# Sequence variants of a minibinder against Streptomyces DsbA

The target is disulfide bond formation protein DsbA from Streptomyces.

Target sequence: MTDSSPARPVVLDVWCDLQCPDCHAALDDIRALCERYRDRLDVHLRHFPLEKNKHAYAAAQAAEEAVDQGKGWPYVEAVLARTAELAAAGEPLLLEVAAELGLDAEEFDTALIDGRHLLIVDADQAEGKAIGVTGTPTYVIDGERFDGGKSQEGLRERIEEIVDRLLA

Starting binder sequence: VPRNFFLLLEDPSSPEALAAARERLGFAREAYRRSRGHPRERRYRAALELAEEVFEAILRLYEEAVERGEVPPQ

In silico complex, binder last:
Amino acid sequence: MTDSSPARPVVLDVWCDLQCPDCHAALDDIRALCERYRDRLDVHLRHFPLEKNKHAYAAAQAAEEAVDQGKGWPYVEAVLARTAELAAAGEPLLLEVAAELGLDAEEFDTALIDGRHLLIVDADQAEGKAIGVTGTPTYVIDGERFDGGKSQEGLRERIEEIVDRLLA
Amino acid sequence: VPRNFFLLLEDPSSPEALAAARERLGFAREAYRRSRGHPRERRYRAALELAEEVFEAILRLYEEAVERGEVPPQ
Repeated sequence: MTDSSPARPVVLDVWCDLQCPDCHAALDDIRALCERYRDRLDVHLRHFPLEKNKHAYAAAQAAEEAVDQGKGWPYVEAVLARTAELAAAGEPLLLEVAAELGLDAEEFDTALIDGRHLLIVDADQAEGKAIGVTGTPTYVIDGERFDGGKSQEGLRERIEEIVDRLLA
Repeated sequence: VPRNFFLLLEDPSSPEALAAARERLGFAREAYRRSRGHPRERRYRAALELAEEVFEAILRLYEEAVERGEVPPQ
């Protein structure tokens, strides 16, 4: 018997602003989906920094550096747990979270300055605008877009129906 | 080119803007190269295309400013 390459997981894109408290609330649904589907579902964070959120662009770039250092989701979860502190402090909070996770502080500080992640953040935002994202969080799966602002009854269940269909 | 990107540049016709655009294009090229075969490859391709568009736009503005004598040539 010869194993083939693993099938590609179903992709769920979640368009987020890391200063947005509603994106913090969305983590419960994301965790539940990841637990249910494991390696059959791949949840991709897509950046959608809102203009009103002064530190969201910096936070998005910081999250991309954390991805490069192997701790993307731990970093995103930690920042989203502290959105009021991010709004008040900005970059110092982003560096504090990186230090708490044991990330390379010198490289992290450099990444926030040299613009290495700016264009991936801008490309995410441009794609979000092109497909009609106007707020965060917004879920996109199989070409369908769901506004996940405040908790909405049935949203996770609807996403599960789509994932189950795609995996069938 | 996204409007927000141009708002982050103080003087898009300056040698500094051209140098920054060139460096950011380099970052995007390397990120895309590393992403080949990864599920996120298309996302990094989009970022590279954006970086190429931005560099072309900045290069044009810089070359026009040089022609008008507003900045020194590189």

All structures and binding effects described here are computational predictions, with no experimental measurement behind them.

1. Does L8N+E23V cost us anything in binding to the target? Yes, predicted binding falls. In the parent sequence, L8 on the binder's first helix rests against target L118, while binder E23 has no lasting contact. The variant cannot be placed reliably on the target. Trading leucine for polar asparagine may remove a useful hydrophobic contact, although either substitution could be responsible.

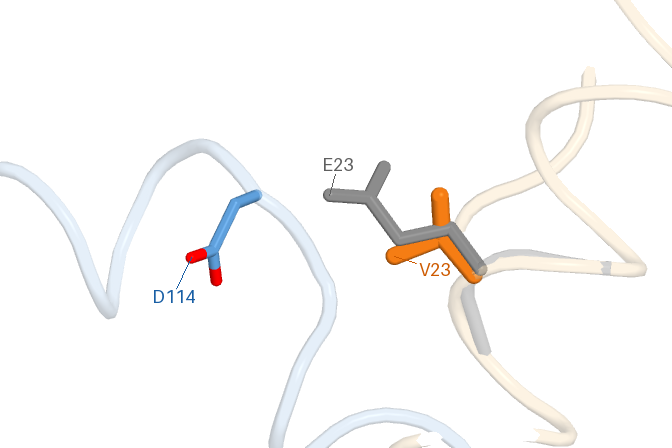
E23V near target D114, with the variant laid onto the parent's pose, the old side chain gray, the new one orange and the target's residues blue. In every panel, a dashed line is a polar contact in that particular model; the discussion ignores those that don't recur across predictions.

2. After A46P, how well does this binder bind? Less well than before, by prediction. Binder A46, in the third helix, only grazes target A123, and with proline the binding pose becomes uncertain. Proline lacks the backbone NH that a helix uses for hydrogen bonding, so it probably disturbs the helix and the contacts along it.

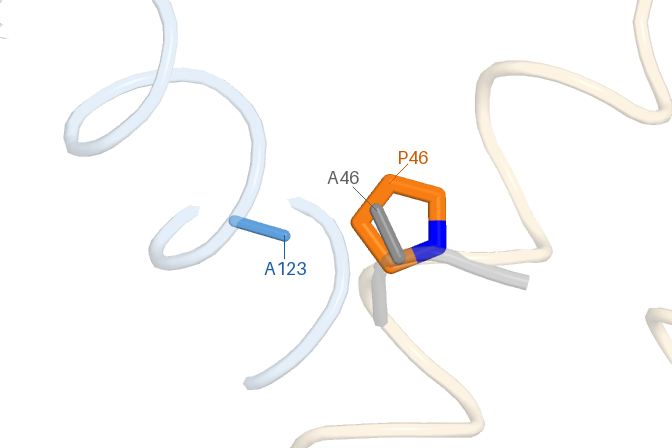
A46P beside target A123.

3. Can N4T+A51T be regarded as beneficial for engaging the target? No, it is predicted to be detrimental. Binder N4 lightly touches target Y57, and binder A51 does the same with target L119; the variant has no dependable pose. Threonine branches close to the backbone and tends to suit helices poorly, which could matter at either of these helical positions.

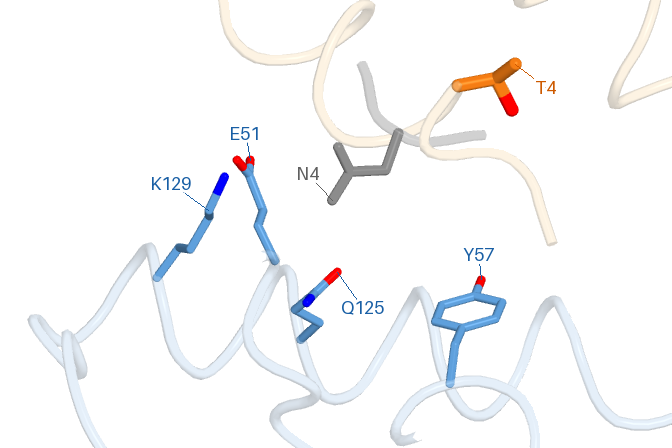
N4T among target E51, Y57, Q125 and K129.

4. What is the net effect on binding when the parent sequence is altered to give R3S+R40L? A large predicted gain, and this variant becomes the parent sequence. Binder R3, in a loop, has no steady partner, whereas S3 hydrogen-bonds to target D122. Its neighbor N4 now packs against target Y57 and hydrogen-bonds to D122 through both side chain and backbone. In another binder loop, L40 lies against target H44, as arginine does before it. Small, polar serine may let the start of the binder settle against the target, but its contribution cannot be separated from leucine's.

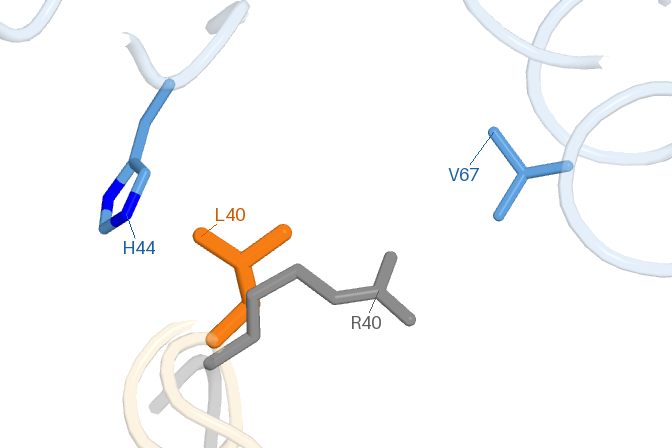
R40L with target H44 and V67.

5. Does A46F+V54W cost us any binding? Yes, the model predicts a loss. In the binder's third helix, F46 makes fuller contact with target A123 than alanine does, while W54, like valine, only brushes target L119. Elsewhere, binder N4 loses its backbone hydrogen bond to target D122, and binder R43 and L50 lose their packing against target R46 and L119, respectively. The added bulk may shift the binder, gaining locally at the expense of the wider interface.

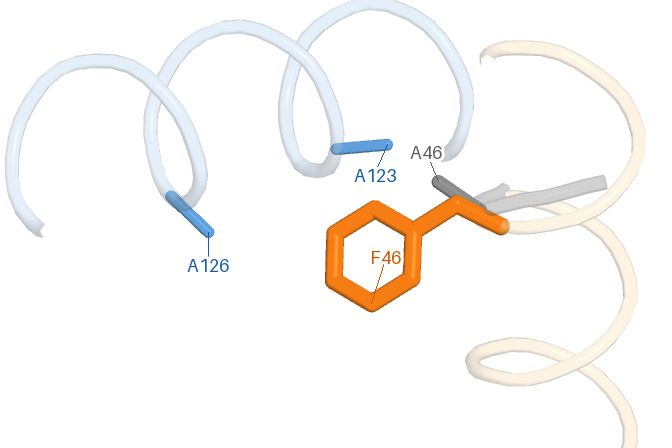
A46F beside target A123 and A126.

6. How well does the binder bind after H38R? About as well as before, in the prediction. Neither histidine nor arginine keeps up a contact with the target from this binder loop, which plausibly explains the indifference. The parent sequence retains H38.

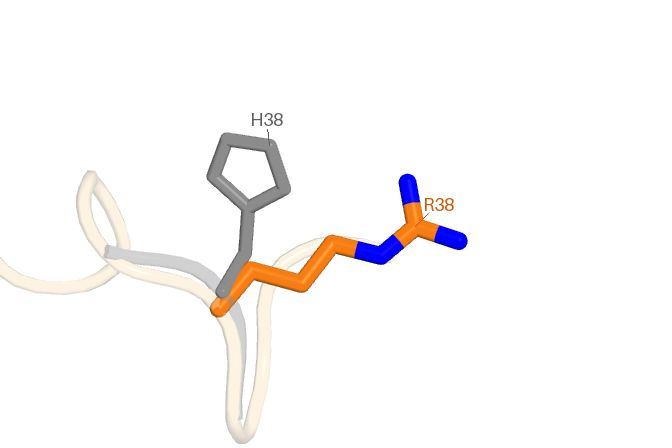
H38R, with no target residue close enough to be drawn.

7. Is F27D+L50M beneficial for engaging the target? No, it is predicted to be strongly detrimental. F27, on the binder's second helix, lies across target D114, G115 and R116, while binder L50 packs against target L119, D122 and A123. No trustworthy pose emerges for the variant. Aspartate removes the broad aromatic surface and may repel target D114, though the more flexible methionine could also contribute.

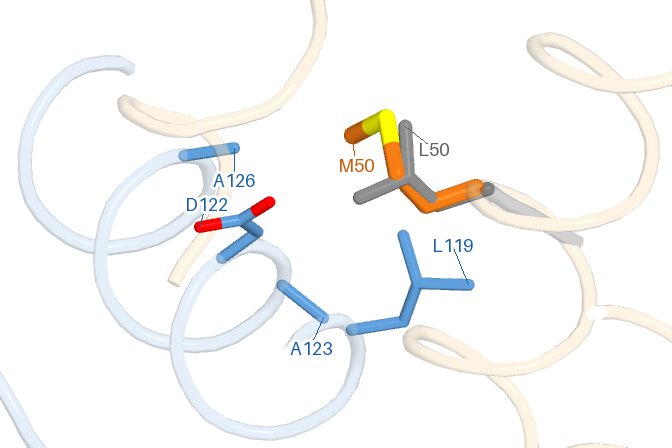
L50M with target L119, D122, A123 and A126, the variant overlaid on the parent's pose.

8. What is the net effect of F27R alone? A large loss in predicted binding. The binder's ring no longer covers target D114, G115 and R116, and the model cannot settle on a bound arrangement. Here the effect belongs to one position. A flat ring probably suits the surface left open by target G115, whereas arginine is flexible and brings positive charge near target R116.

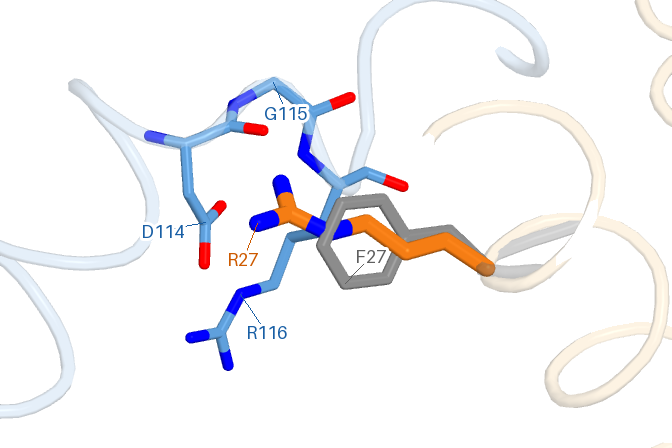
F27R with target D114, G115 and R116, the variant laid onto the parent's pose.

9. Do we give up any binding with S3Y+R24N? Yes, a great deal, according to the prediction. In the parent sequence, S3 hydrogen-bonds to target D122 and R24, on the second helix, leans on target L119. The variant's placement is unresolved. Tyrosine may be too large to reproduce serine's bond, and asparagine too short to match arginine's reach.

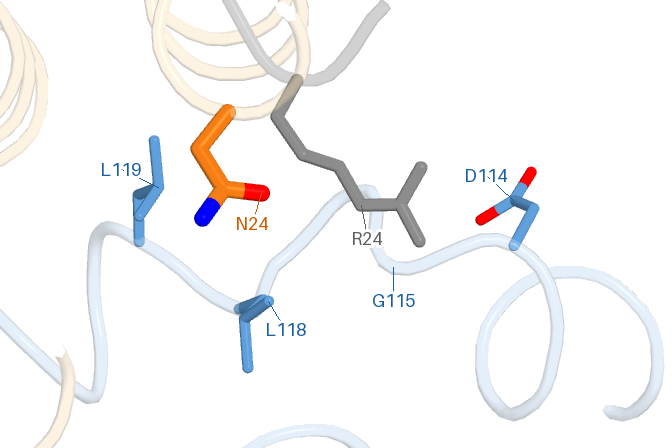
R24N near target D114, G115, L118 and L119.

10. After F27A+A46S, how well does this binder bind? It is expected to bind less well. Binder A27 loses the ring's contacts with target D114, G115 and R116, while binder S46 only skims target A123 and E127, adding little to alanine's light contact. New packing of binder L8 against target L118, and binder R43 against target D124, does not make up the difference. The missing ring is the likelier cause, though the pair does not isolate it.

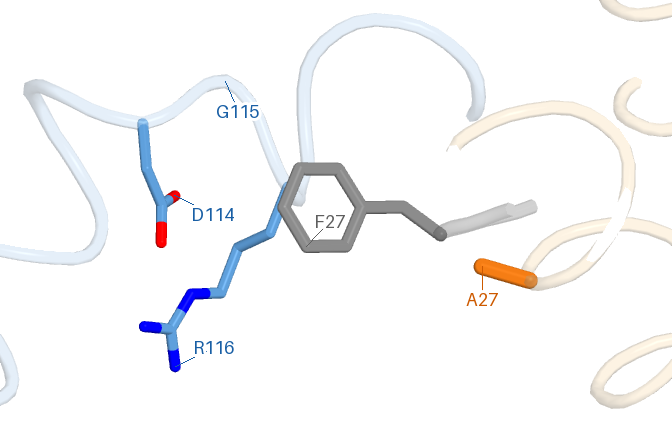
F27A beside target D114, G115 and R116.

11. Can F27H+A47K be counted as beneficial? No, predicted binding is much poorer. The parent sequence sets F27 against target D114 through R116 and tucks A47, on the third helix, against target I120; the variant yields no convincing pose. Histidine is smaller and more polar than phenylalanine, and a long, charged lysine probably fits badly where alanine meets a hydrophobic side chain.

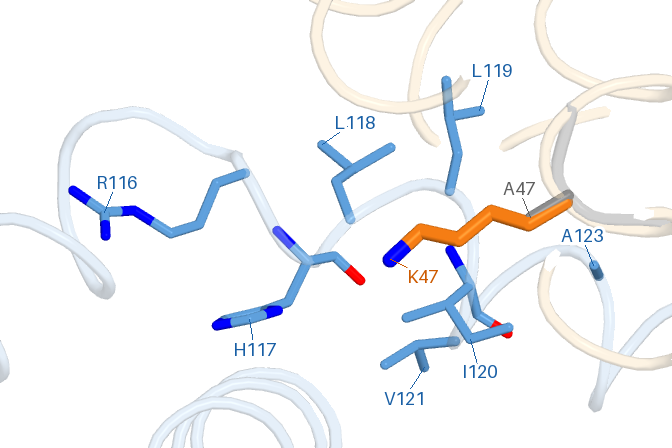
A47K near target L119, I120, A123 and their neighbors, the variant overlaid on the parent's pose.

12. What is the net effect when the parent sequence becomes the R24N+R43W variant? A large computed loss of binding. Binder R43, on the third helix, forms salt bridges with target E64 and D124 and packs against target R46 and I120, despite the like charge of R46. Tryptophan cannot supply those bridges, and the variant has no reliable pose. Binder R24's contact with target L119 is also at stake, so either substitution may contribute.

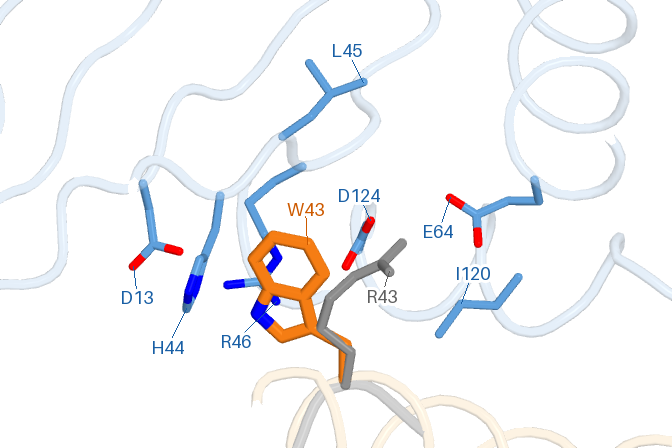
R43W among target residues including R46, E64, I120 and D124, the variant laid onto the parent's pose.

13. Does L40K+A46L carry a cost in binding? Yes, the predicted cost is large. Binder K40 keeps leucine's contact with target H44, and binder L46 only grazes target A123 and E127, much as alanine grazes A123. However, binder R24 and R43 lose their packing against target L119 and R46, respectively. Positive charge at position 40 or bulk at 46 may be unfavorable, but the contacts do not fully explain the size of the drop.

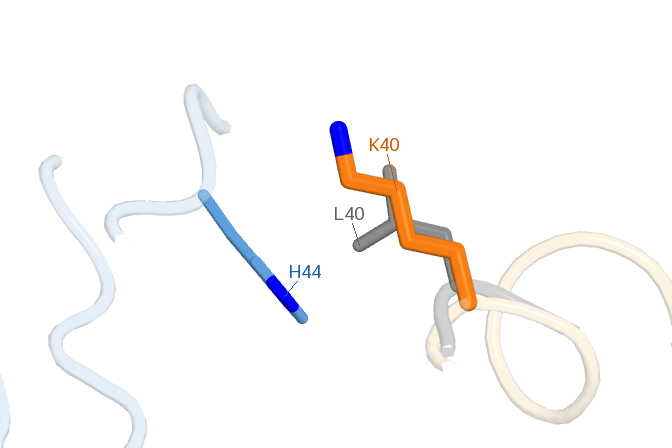
L40K beside target H44.

14. How well does the binder bind after F27K+L40R? Far less well, by prediction. The parent sequence has F27 on target D114 through R116 and L40 on target H44, while the variant's position is uncertain. Lysine probably shares arginine's drawbacks at binder position 27, and restoring the starting arginine at 40 may add to the loss.

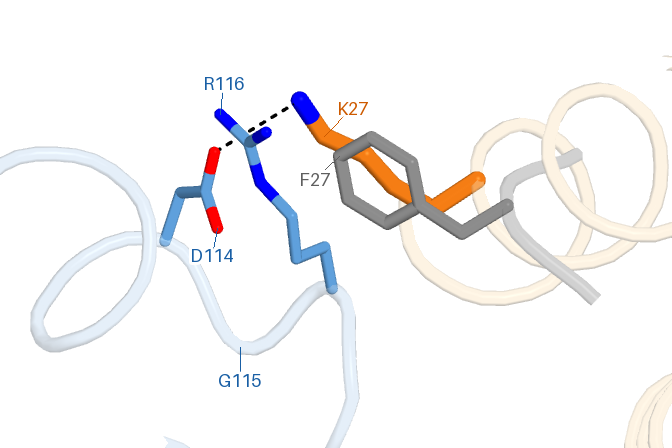
F27K with target D114, G115 and R116.

15. Can F27R+R42E be regarded as helpful for engaging the target? No, it is predicted to be highly detrimental. Binder R42, on the third helix, sits near the like-charged target R46 and forms a salt bridge with target E127. Glutamate would swap attraction and repulsion, but there is no dependable pose to inspect. Since F27R alone causes a large predicted loss, we learn only that R42E does not rescue it.

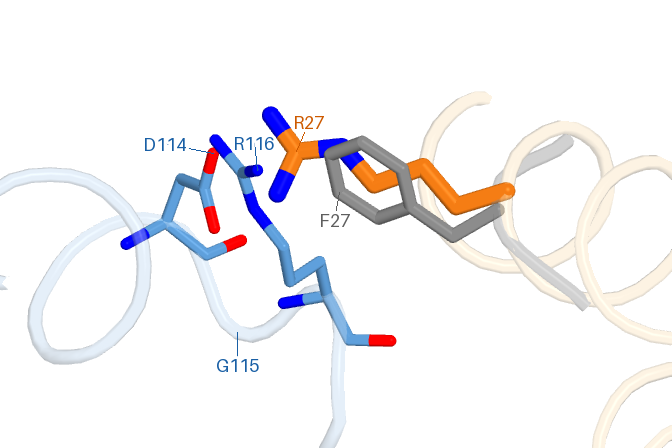
F27R near target D114, G115 and R116, the variant overlaid on the parent's pose.

16. What is the net effect on binding of L40Q? A predicted gain, and this variant becomes the parent sequence. Binder Q40 packs against target H44 just as leucine does, so that contact alone does not explain the improvement. A neutral, polar amide may suit this loop position beside histidine better than a hydrophobic side chain.

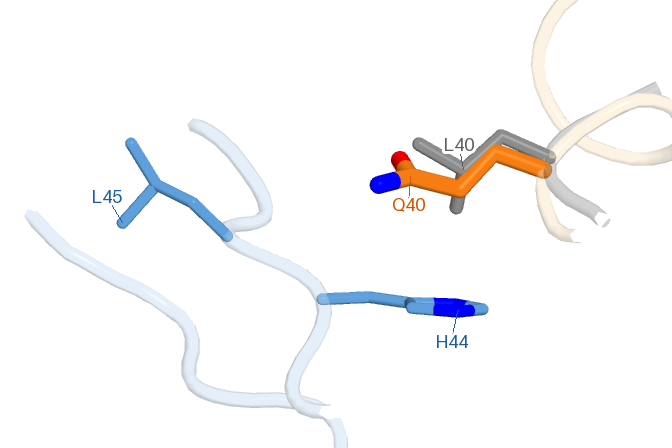
L40Q with target H44 and L45.

The best design overall is R3S+R40Q relative to the starting sequence, and it is predicted to bind far better, with a confidently modelled interface.

Final binder sequence: VPSNFFLLLEDPSSPEALAAARERLGFAREAYRRSRGHPQERRYRAALELAEEVFEAILRLYEEAVERGEVPPQ

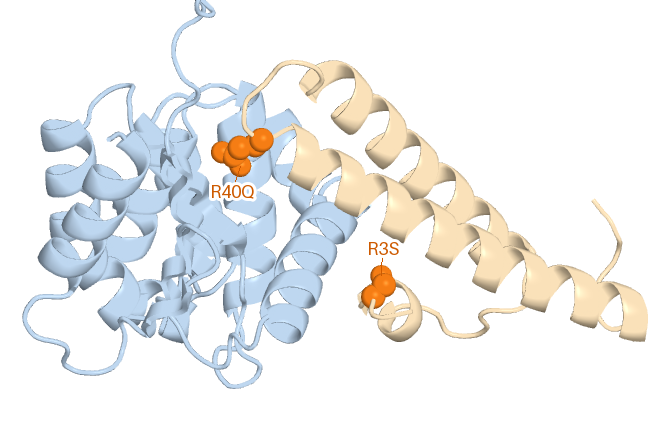
The whole final complex, with the target pale blue, the binder pale orange and the side chains that differ from the start as orange spheres.

For this target, the predictions favor phenylalanine at binder position 27, covering target D114, G115 and R116. Every variant replacing it fares worse, although only arginine is tested alone. They also favor small polar residues at the binder's start, where S3 and N4 hydrogen-bond to target D122 and N4 also bonds to target Y57. At binder position 40, beside target H44, glutamine is preferred to leucine.

Along the third helix, the modelled interface uses binder Y44 and compact A47 against target I120, and hydrophobic L50 against target L119, D122 and A123. Binder arginines meet the surrounding acids: R43 pairs with target E64 and D124, R42 with target E127, and, from the second helix, R34 with target D68, while R24 hydrogen-bonds to the backbone of target D114.

The predictions argue against proline at binder position 46 and against exchanging the ring at 27 for a charge. More tentatively, because the evidence comes from paired substitutions, they discourage bulk at binder positions 3, 46 and 47, positive charge at 40, and removal of the arginines at 24 and 43.